# Substitutions in a minibinder against an actinomycete carrier domain

The binder covers a mostly helical surface of a carrier domain-containing protein from Actinomycetes. Valine, methionine and leucine side chains form a hydrophobic patch there, bordered by polar and charged residues.

Target sequence: MDSTAIETTVRSVLADQGKLSEDAQAIAADADLYRAGMTSHASVNVMLGLEDEFDIEFPEERLTKATFTSVRSITEAVEAIQND

Starting binder, 93 residues: SLEEEYLRIALALPEGEKAEFFASALDYLSPEQVVKVIHEAFEEKINNEIFKALKKLTKEVKEILKDPNYDVEEVKEVVLKYVKLISELAEQQ

This is the structural model for those sequences.
């Protein structure tokens, strides 16, 4: 799956689960999601939603708050996991 | 709100008392609410190990809740297990 398609799905999951104060479809890819209102609880729900959508499991080294900092960091993590 | 009161109490409790407190909270709050308050109670202490434990807690509770007739005692056991672990991890830092 290419990076654009991954990002589109990531933004959809963020819209559903991220509890963002901004529009998940419009937020800049490198904007800090925690500053945009995403809590650690919301980030875990986003992670679980992405695991379901992409049929992946985040490896333990990516189970960090840092992985979920931005649309870009999430997209890159999913892309890396899919290419393993 | 009831969630806010539970959070305030949890933040004031010694770490060793939090697991039983959150397990008993399931008598008054939904499992989703209790998981949320647990996340909030540990927010300022989250490190990578605590974040992993919170993910496992959240996932295991969600699996139980797939059955609309779930057994609350099963949720209590999961809450006890992971809050004990998280509290121990929080005390190490």
């Amino acid at each position: 799956m290419d990076s654009t398609a991954i990002e589109t799905t990531v933004r959809s999951v963020l819209a559903d689960q991220g509890k963002l104060s901004e529009d998940a479809q419009a937020i800049a890819a490198d904007a800090d999601l925690y500053r945009a209102g995403m809590t650690s609880h919301a980030s875990v729900n986003v992670m679980l939603g992405l695991e379901d959508e992409f049929d992946i499991e985040f490896p333990e080294e990516r189970l960090t708050k840092a992985t979920f900092t931005s649309v870009r960091s999430i997209t890159e993590a999913v892309e890396a996991i899919q290419n393993d | 709100s009831l969630e806010e009161e539970y959070l305030r109490i949890a933040l004031a409790l010694p770490e060793g008392e939090k697991a039983e407190f959150f397990a008993s909270a399931l008598d008054y709050l939904s499992p989703e609410q209790v998981v949320k308050v647990i996340h909030e109670a540990f927010e300022e202490k989250i490190n990578n190990e605590i974040f992993k434990a919170l993910k496992k807690l959240t996932k295991e509770v969600k699996e139980i809740l797939k059955d609309p007739n779930y057994d609350v005692e099963e949720v209590k056991e999961v809450v006890l297990k992971y809050v004990k672990l998280i509290s121990e991890l929080a005390e190490q830092q």

The target's patch comprises Val44, Met47, Leu48 and Leu63. Binder helix 4 lies across it, while helix 3 reaches target Ser40, His41 and Lys65. All structures and binding effects here are computed, and none is measured. Each design is made from the baseline, the best design so far, and compared with it.

## Design 1: Glu43Arg

For the Glu43Arg variant, predicted affinity declines sharply. Binder Glu43, on helix 3, hydrogen-bonds to target Ser40 and forms a salt bridge with target Lys65. The variant cannot be placed reliably, plausibly because arginine brings a positive charge up to that lysine.

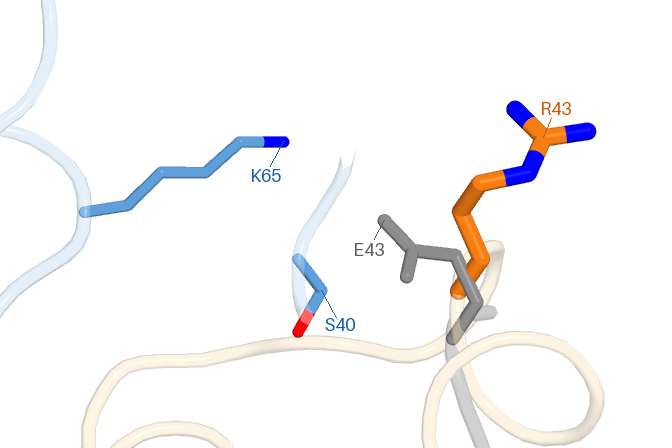
Glu43Arg, with the old side chain gray, the new one orange, and target Ser40 and Lys65 blue. Each close-up shows one of several predicted models, with close polar atoms joined by dashes; only those that persist from model to model count as bonds in the text.

## Design 2: Lys36Asp/Thr58Ile

After Lys36Asp/Thr58Ile, computed affinity is much lower. In the baseline, binder Lys36 rests against target His41, and binder Thr58 against target Val44 and Leu48. No dependable binding geometry emerges, so the charge reversal on helix 3 and the added bulk on helix 4 both remain possible causes.

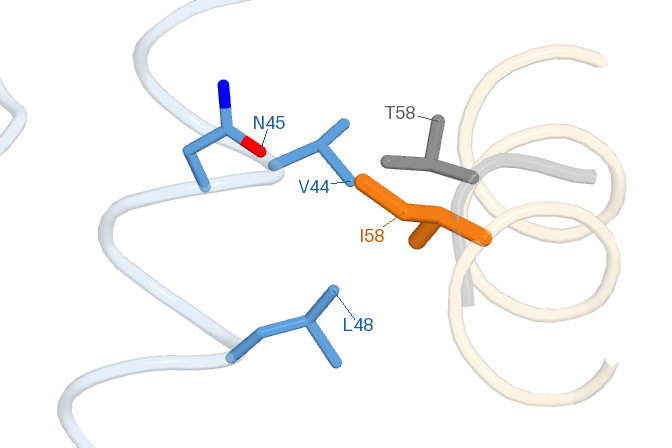
Thr58Ile beside target Val44, Asn45 and Leu48.

## Design 3: Glu43Arg/Ile46Leu

Glu43Arg/Ile46Leu is predicted to bind far more loosely than the baseline. Leucine preserves the contact that binder loop residue Ile46 makes with target Lys65, but Arg43 finds no stable partner. Losing the glutamate's polar bonds could be explanation enough, given how Glu43Arg fares alone.

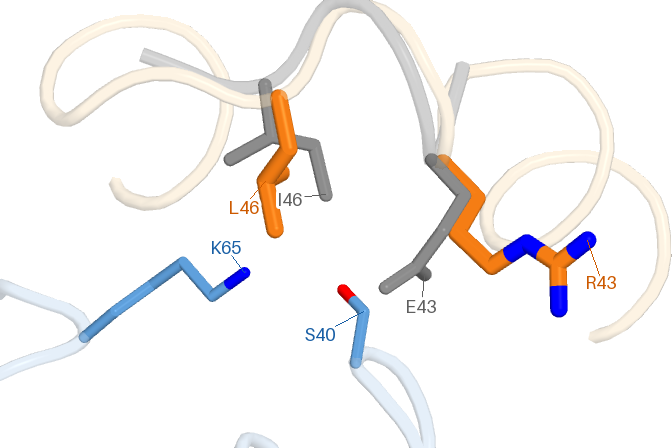
Glu43Arg/Ile46Leu near target Ser40 and Lys65.

## Design 4: Val35Leu/Lys59Arg

Under Val35Leu/Lys59Arg, modelled affinity goes down steeply. Binder position 35 only grazes target His41 with either side chain. On helix 4, position 59 trades packing against target Leu48 for a salt bridge to target Glu57, while binder His39 shifts from target Val44 to Ser40. Reduced hydrophobic coverage may outweigh the new bridge, though neither substitution is isolated.

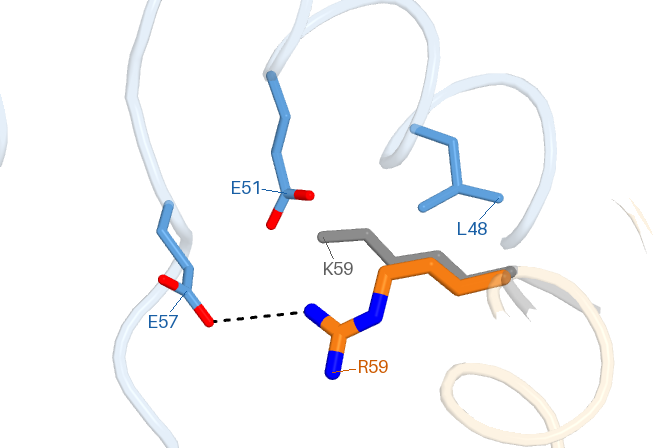
Lys59Arg with target Leu48, Glu51 and Glu57.

## Design 5: Phe51Glu

For the Phe51Glu variant, predicted affinity declines greatly. Binder Phe51, on helix 4, sits among target Val44, Met47, Leu63, Thr64 and Lys65. Glutamate yields no trustworthy complex, probably because burying a carboxylate in this largely nonpolar pocket is costly.

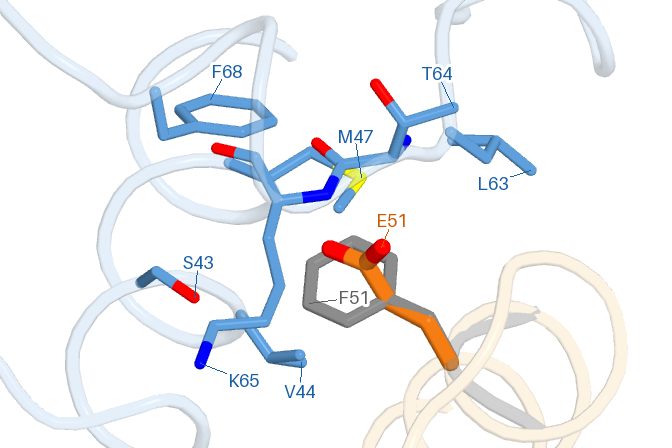
Phe51Glu laid onto the earlier design's pose, with target residues including Val44, Met47 and Leu63.

## Design 6: Glu43Asn

After Glu43Asn, expected affinity is much lower. The shorter, neutral asparagine merely brushes target Ser40, losing both the hydrogen bond there and the salt bridge to target Lys65. Polarity alone appears insufficient.

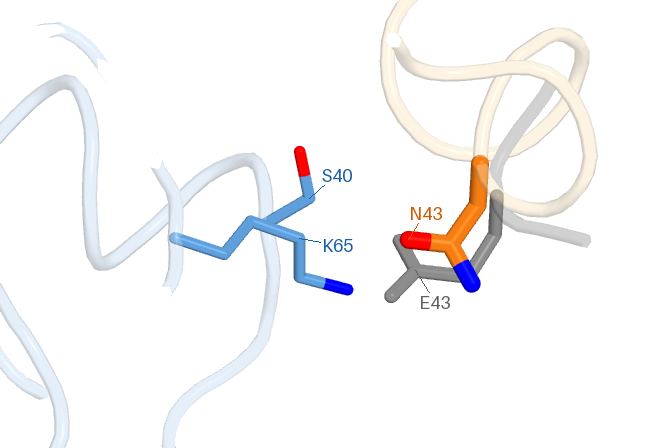
Glu43Asn beside target Ser40 and Lys65.

## Design 7: Glu43Asp

Glu43Asp is computed to bind more loosely than the baseline, though the loss is smaller than with arginine or asparagine. Aspartate keeps the negative charge and the hydrogen bond to target Ser40 but loses the bridge to target Lys65. Glutamate's extra methylene seems necessary to reach both.

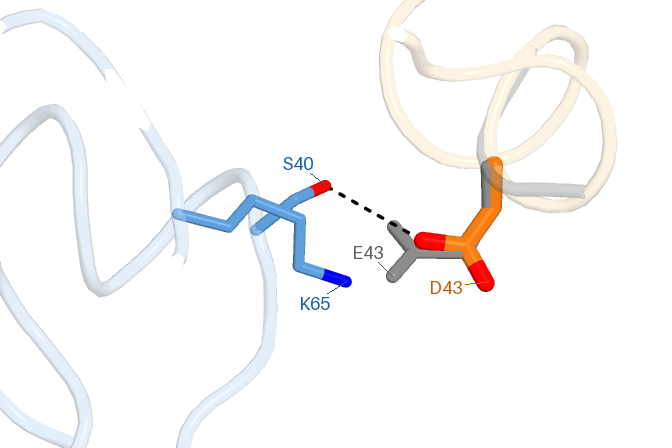
Glu43Asp with target Ser40 and Lys65.

## Design 8: Lys52Tyr

Under Lys52Tyr, predicted affinity goes down sharply. At this helix 4 position, tyrosine still lies against target Glu60 and Leu63 but cannot reproduce lysine's salt bridge to Glu60. Binder Phe51 also loses target Met47, and binder Thr58 loses target Leu48, suggesting that the charge pair helps seat the helix.

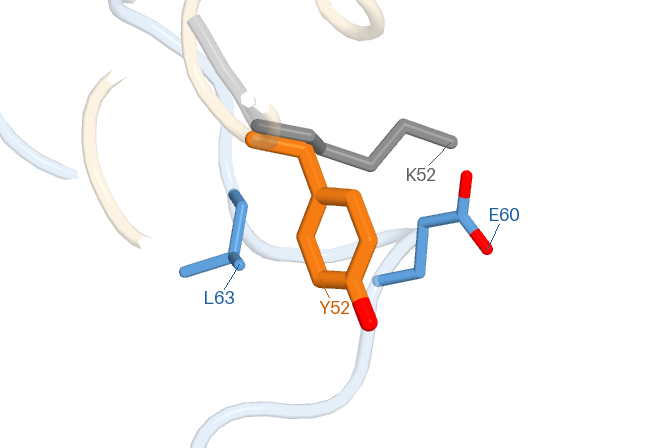
Lys52Tyr beside target Glu60 and Leu63.

## Design 9: Phe51Ser

For the Phe51Ser variant, computed affinity declines steeply, and the binder's placement becomes uncertain. Serine is presumably too small and polar to replace the ring between target Val44, Met47 and Leu63.

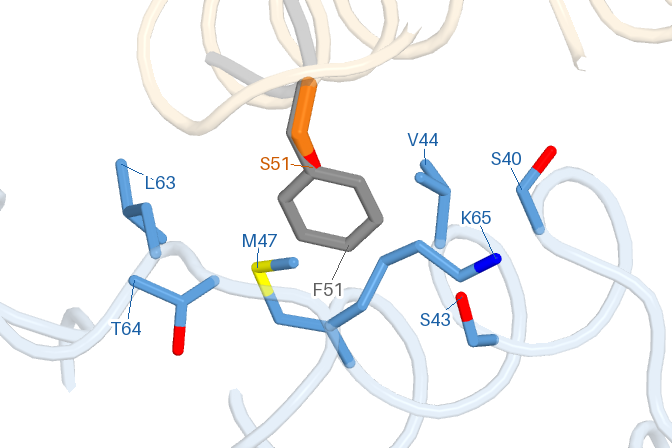
Phe51Ser laid onto the earlier design's pose, with target residues including Val44, Met47 and Leu63.

## Design 10: Lys52Asn/Lys56Asn

After Lys52Asn/Lys56Asn, modelled affinity is far lower, with no reliable bound arrangement. In the baseline, binder Lys52 pairs with target Glu60, which binder Lys56 only skims. Removing positive charge near that glutamate is a plausible cause. The starting design remains the baseline.

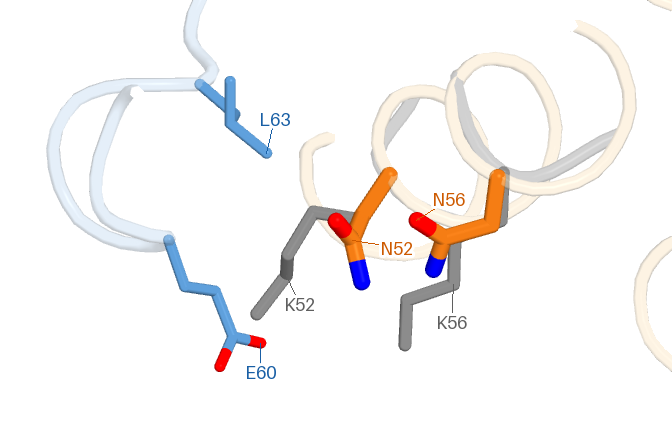
Lys52Asn/Lys56Asn near target Glu60 and Leu63.

## Design 11: Lys56Tyr

Lys56Tyr is predicted to bind far more tightly than the baseline. On helix 4, lysine makes glancing contact with target Glu60, and tyrosine lightly touches both Glu60 and Leu63. These marginal contacts do not explain so large a gain. Tyr56 is carried forward.

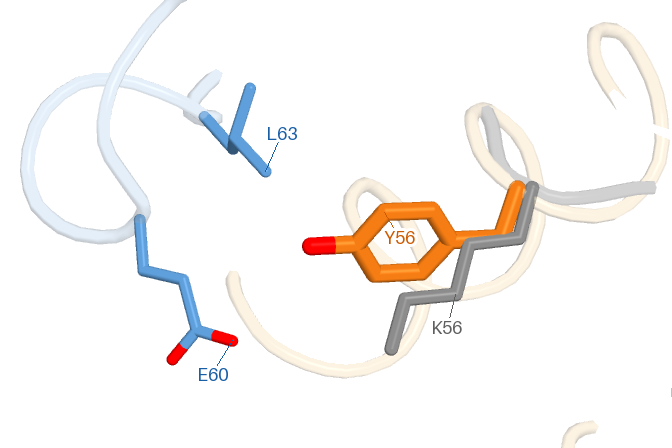
Lys56Tyr with target Glu60 and Leu63.

## Design 12: Lys36Gly/Lys55Tyr

Under Lys36Gly/Lys55Tyr, computed affinity goes up. Binder Gly36 largely releases target His41. On helix 4, Tyr55 keeps lysine's contacts with target Val44 and Met47, adds packing against Leu48, Glu51 and Leu63, and replaces the salt bridge to Glu51 with a hydrogen bond. Binder Tyr56 also gains a hydrogen bond to target Glu60. Broader coverage of the patch may explain the gain, but the substitutions are not separated. Both enter the baseline.

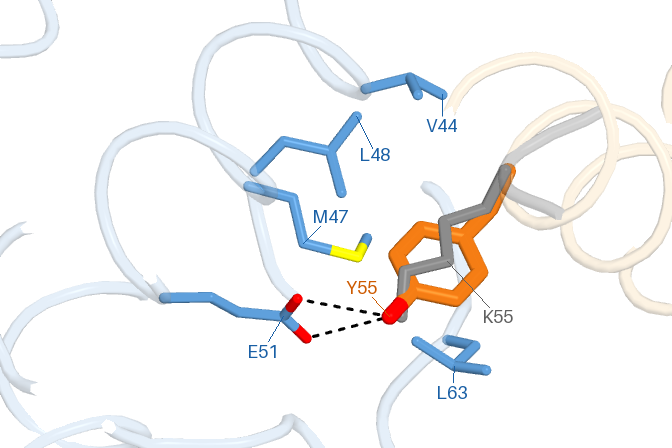
Lys55Tyr among target Val44, Met47, Leu48, Glu51 and Leu63.

## Design 13: His39Thr

For the His39Thr variant, predicted affinity declines. Binder His39, on helix 3, spans target His41 and Val44, whereas threonine meets Ser40 and His41. Binder Tyr55 also loses target Val44, so the cost may come from uncovering that valine.

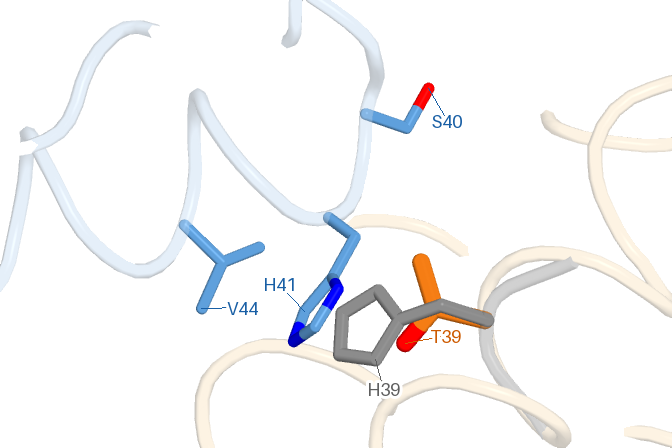
His39Thr beside target Ser40, His41 and Val44.

## Design 14: Phe51Thr/Tyr55Phe

After Phe51Thr/Tyr55Phe, expected affinity is much lower. Binder Thr51 scarcely reaches target Met47 and Leu63. Binder Phe55 retains tyrosine's packing but lacks the hydroxyl that bonds to target Glu51, and the polar bonds from binder Lys52 and Tyr56 to target Glu60 also disappear. Phe51Ser suggests that the emptied pocket matters, although either substitution could contribute.

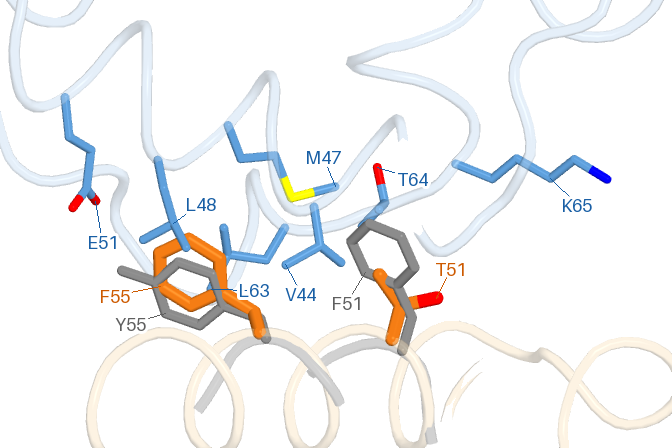
Phe51Thr/Tyr55Phe with target residues including Val44, Met47, Glu51 and Leu63.

## Design 15: Phe51Tyr

Phe51Tyr is modelled to bind more tightly than the baseline. The ring keeps its contacts with target Val44, Met47, Leu63, Thr64 and Lys65, and the residue gains a hydrogen bond to target Ser43. The added hydroxyl apparently finds a partner without disturbing the packing. Tyr51 joins the baseline.

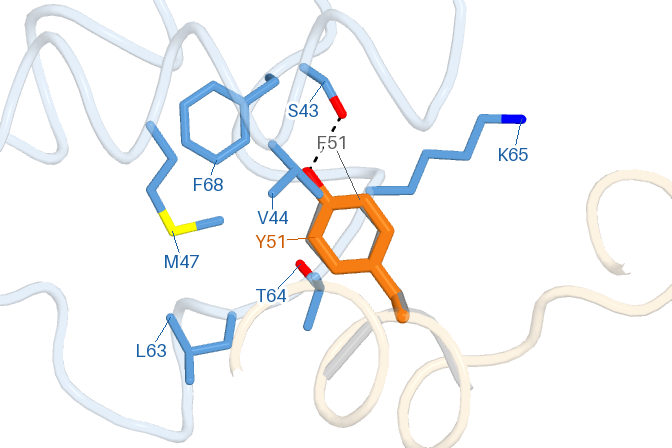
Phe51Tyr with target residues including Ser43, Val44, Met47 and Leu63.

## Design 16: Tyr51Lys

Under Tyr51Lys, predicted affinity goes down sharply, and no well-defined complex forms. Lysine is long, but a flexible, charged chain is probably a poor replacement for a flat ring, especially beside target Lys65.

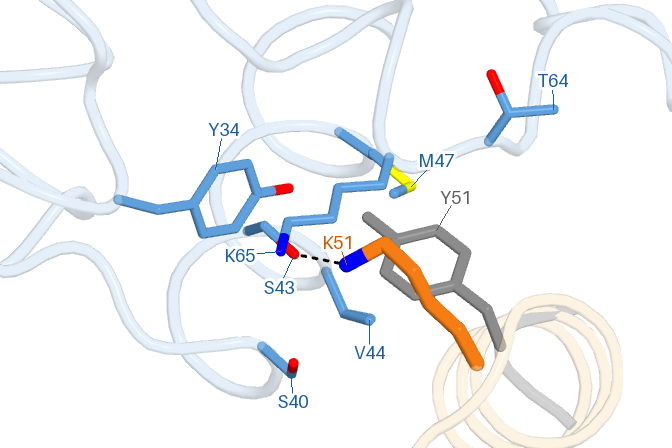
Tyr51Lys with target residues including Ser43, Val44, Met47 and Lys65.

## Design 17: His39Leu/Tyr56Asn

For the His39Leu/Tyr56Asn variant, computed affinity declines greatly. Binder Leu39 keeps target His41 but loses Val44, and binder Tyr55 again leaves that valine, as with His39Thr. Binder Asn56 gives up tyrosine's hydrogen bond to target Glu60 and its packing against target Leu63. Losses at both positions may contribute.

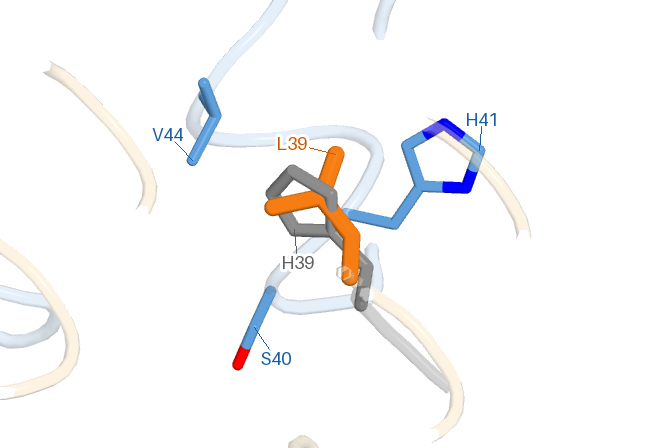
His39Leu beside target Ser40, His41 and Val44.

## Design 18: Ile46Met

After Ile46Met, predicted affinity is about the same. In this baseline, binder Ile46 only grazes target Ser40, and methionine adds just a faint contact with target Lys65. Neither side chain appears to engage much from this loop, and Ile46 stays.

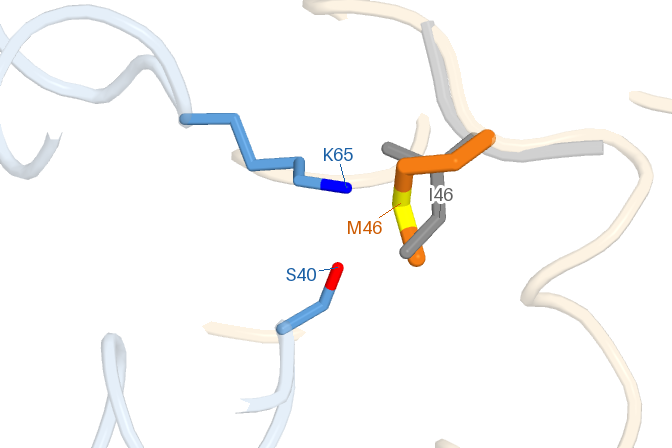
Ile46Met near target Ser40 and Lys65.

## Final design: Lys36Gly/Phe51Tyr/Lys55Tyr/Lys56Tyr

Design 15 is the best overall. Its interface is confidently modelled, and its predicted binding is far stronger than that of the starting binder.

Final sequence: SLEEEYLRIALALPEGEKAEFFASALDYLSPEQVVGVIHEAFEEKINNEIYKALYYLTKEVKEILKDPNYDVEEVKEVVLKYVKLISELAEQQ

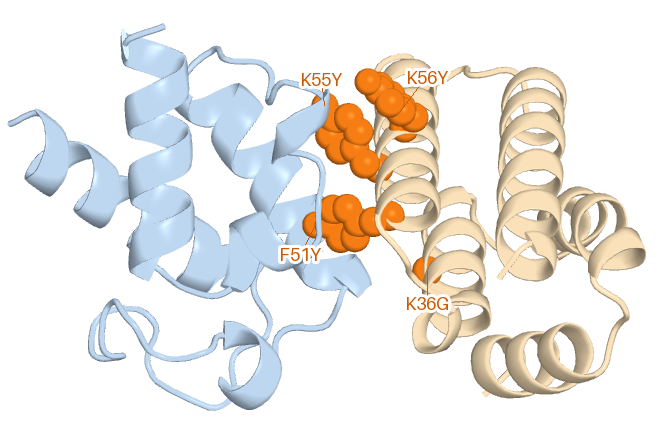
The final complex, with the target pale blue, the binder pale orange, and side chains that differ from the start as orange spheres.

## What the predictions favor

The predictions favor aromatic side chains on binder helix 4 that cover the hydrophobic patch and hydrogen-bond to its rim. Binder Tyr51 fills the pocket and bonds to target Ser43, Tyr55 spreads across the patch to target Glu51, and Tyr56 links target Leu63 and Glu60. Phenylalanine also serves at position 51, but every design with a small or charged residue there fares far worse.

Around these rings, the favored binder keeps Glu43, with the charge and reach for target Ser40 and Lys65, along with Lys52 opposite target Glu60 and His39 against target His41 and Val44. Binder Thr58 and Lys59 cover target Leu48, though neither is varied alone. Loop position 46 tolerates methionine, and position 36 can be glycine, at least alongside Tyr55.

The predictions argue against shortening Glu43 or changing its charge, removing the positive charge at binder position 52, uncovering target Val44, and giving up the ring at binder position 51.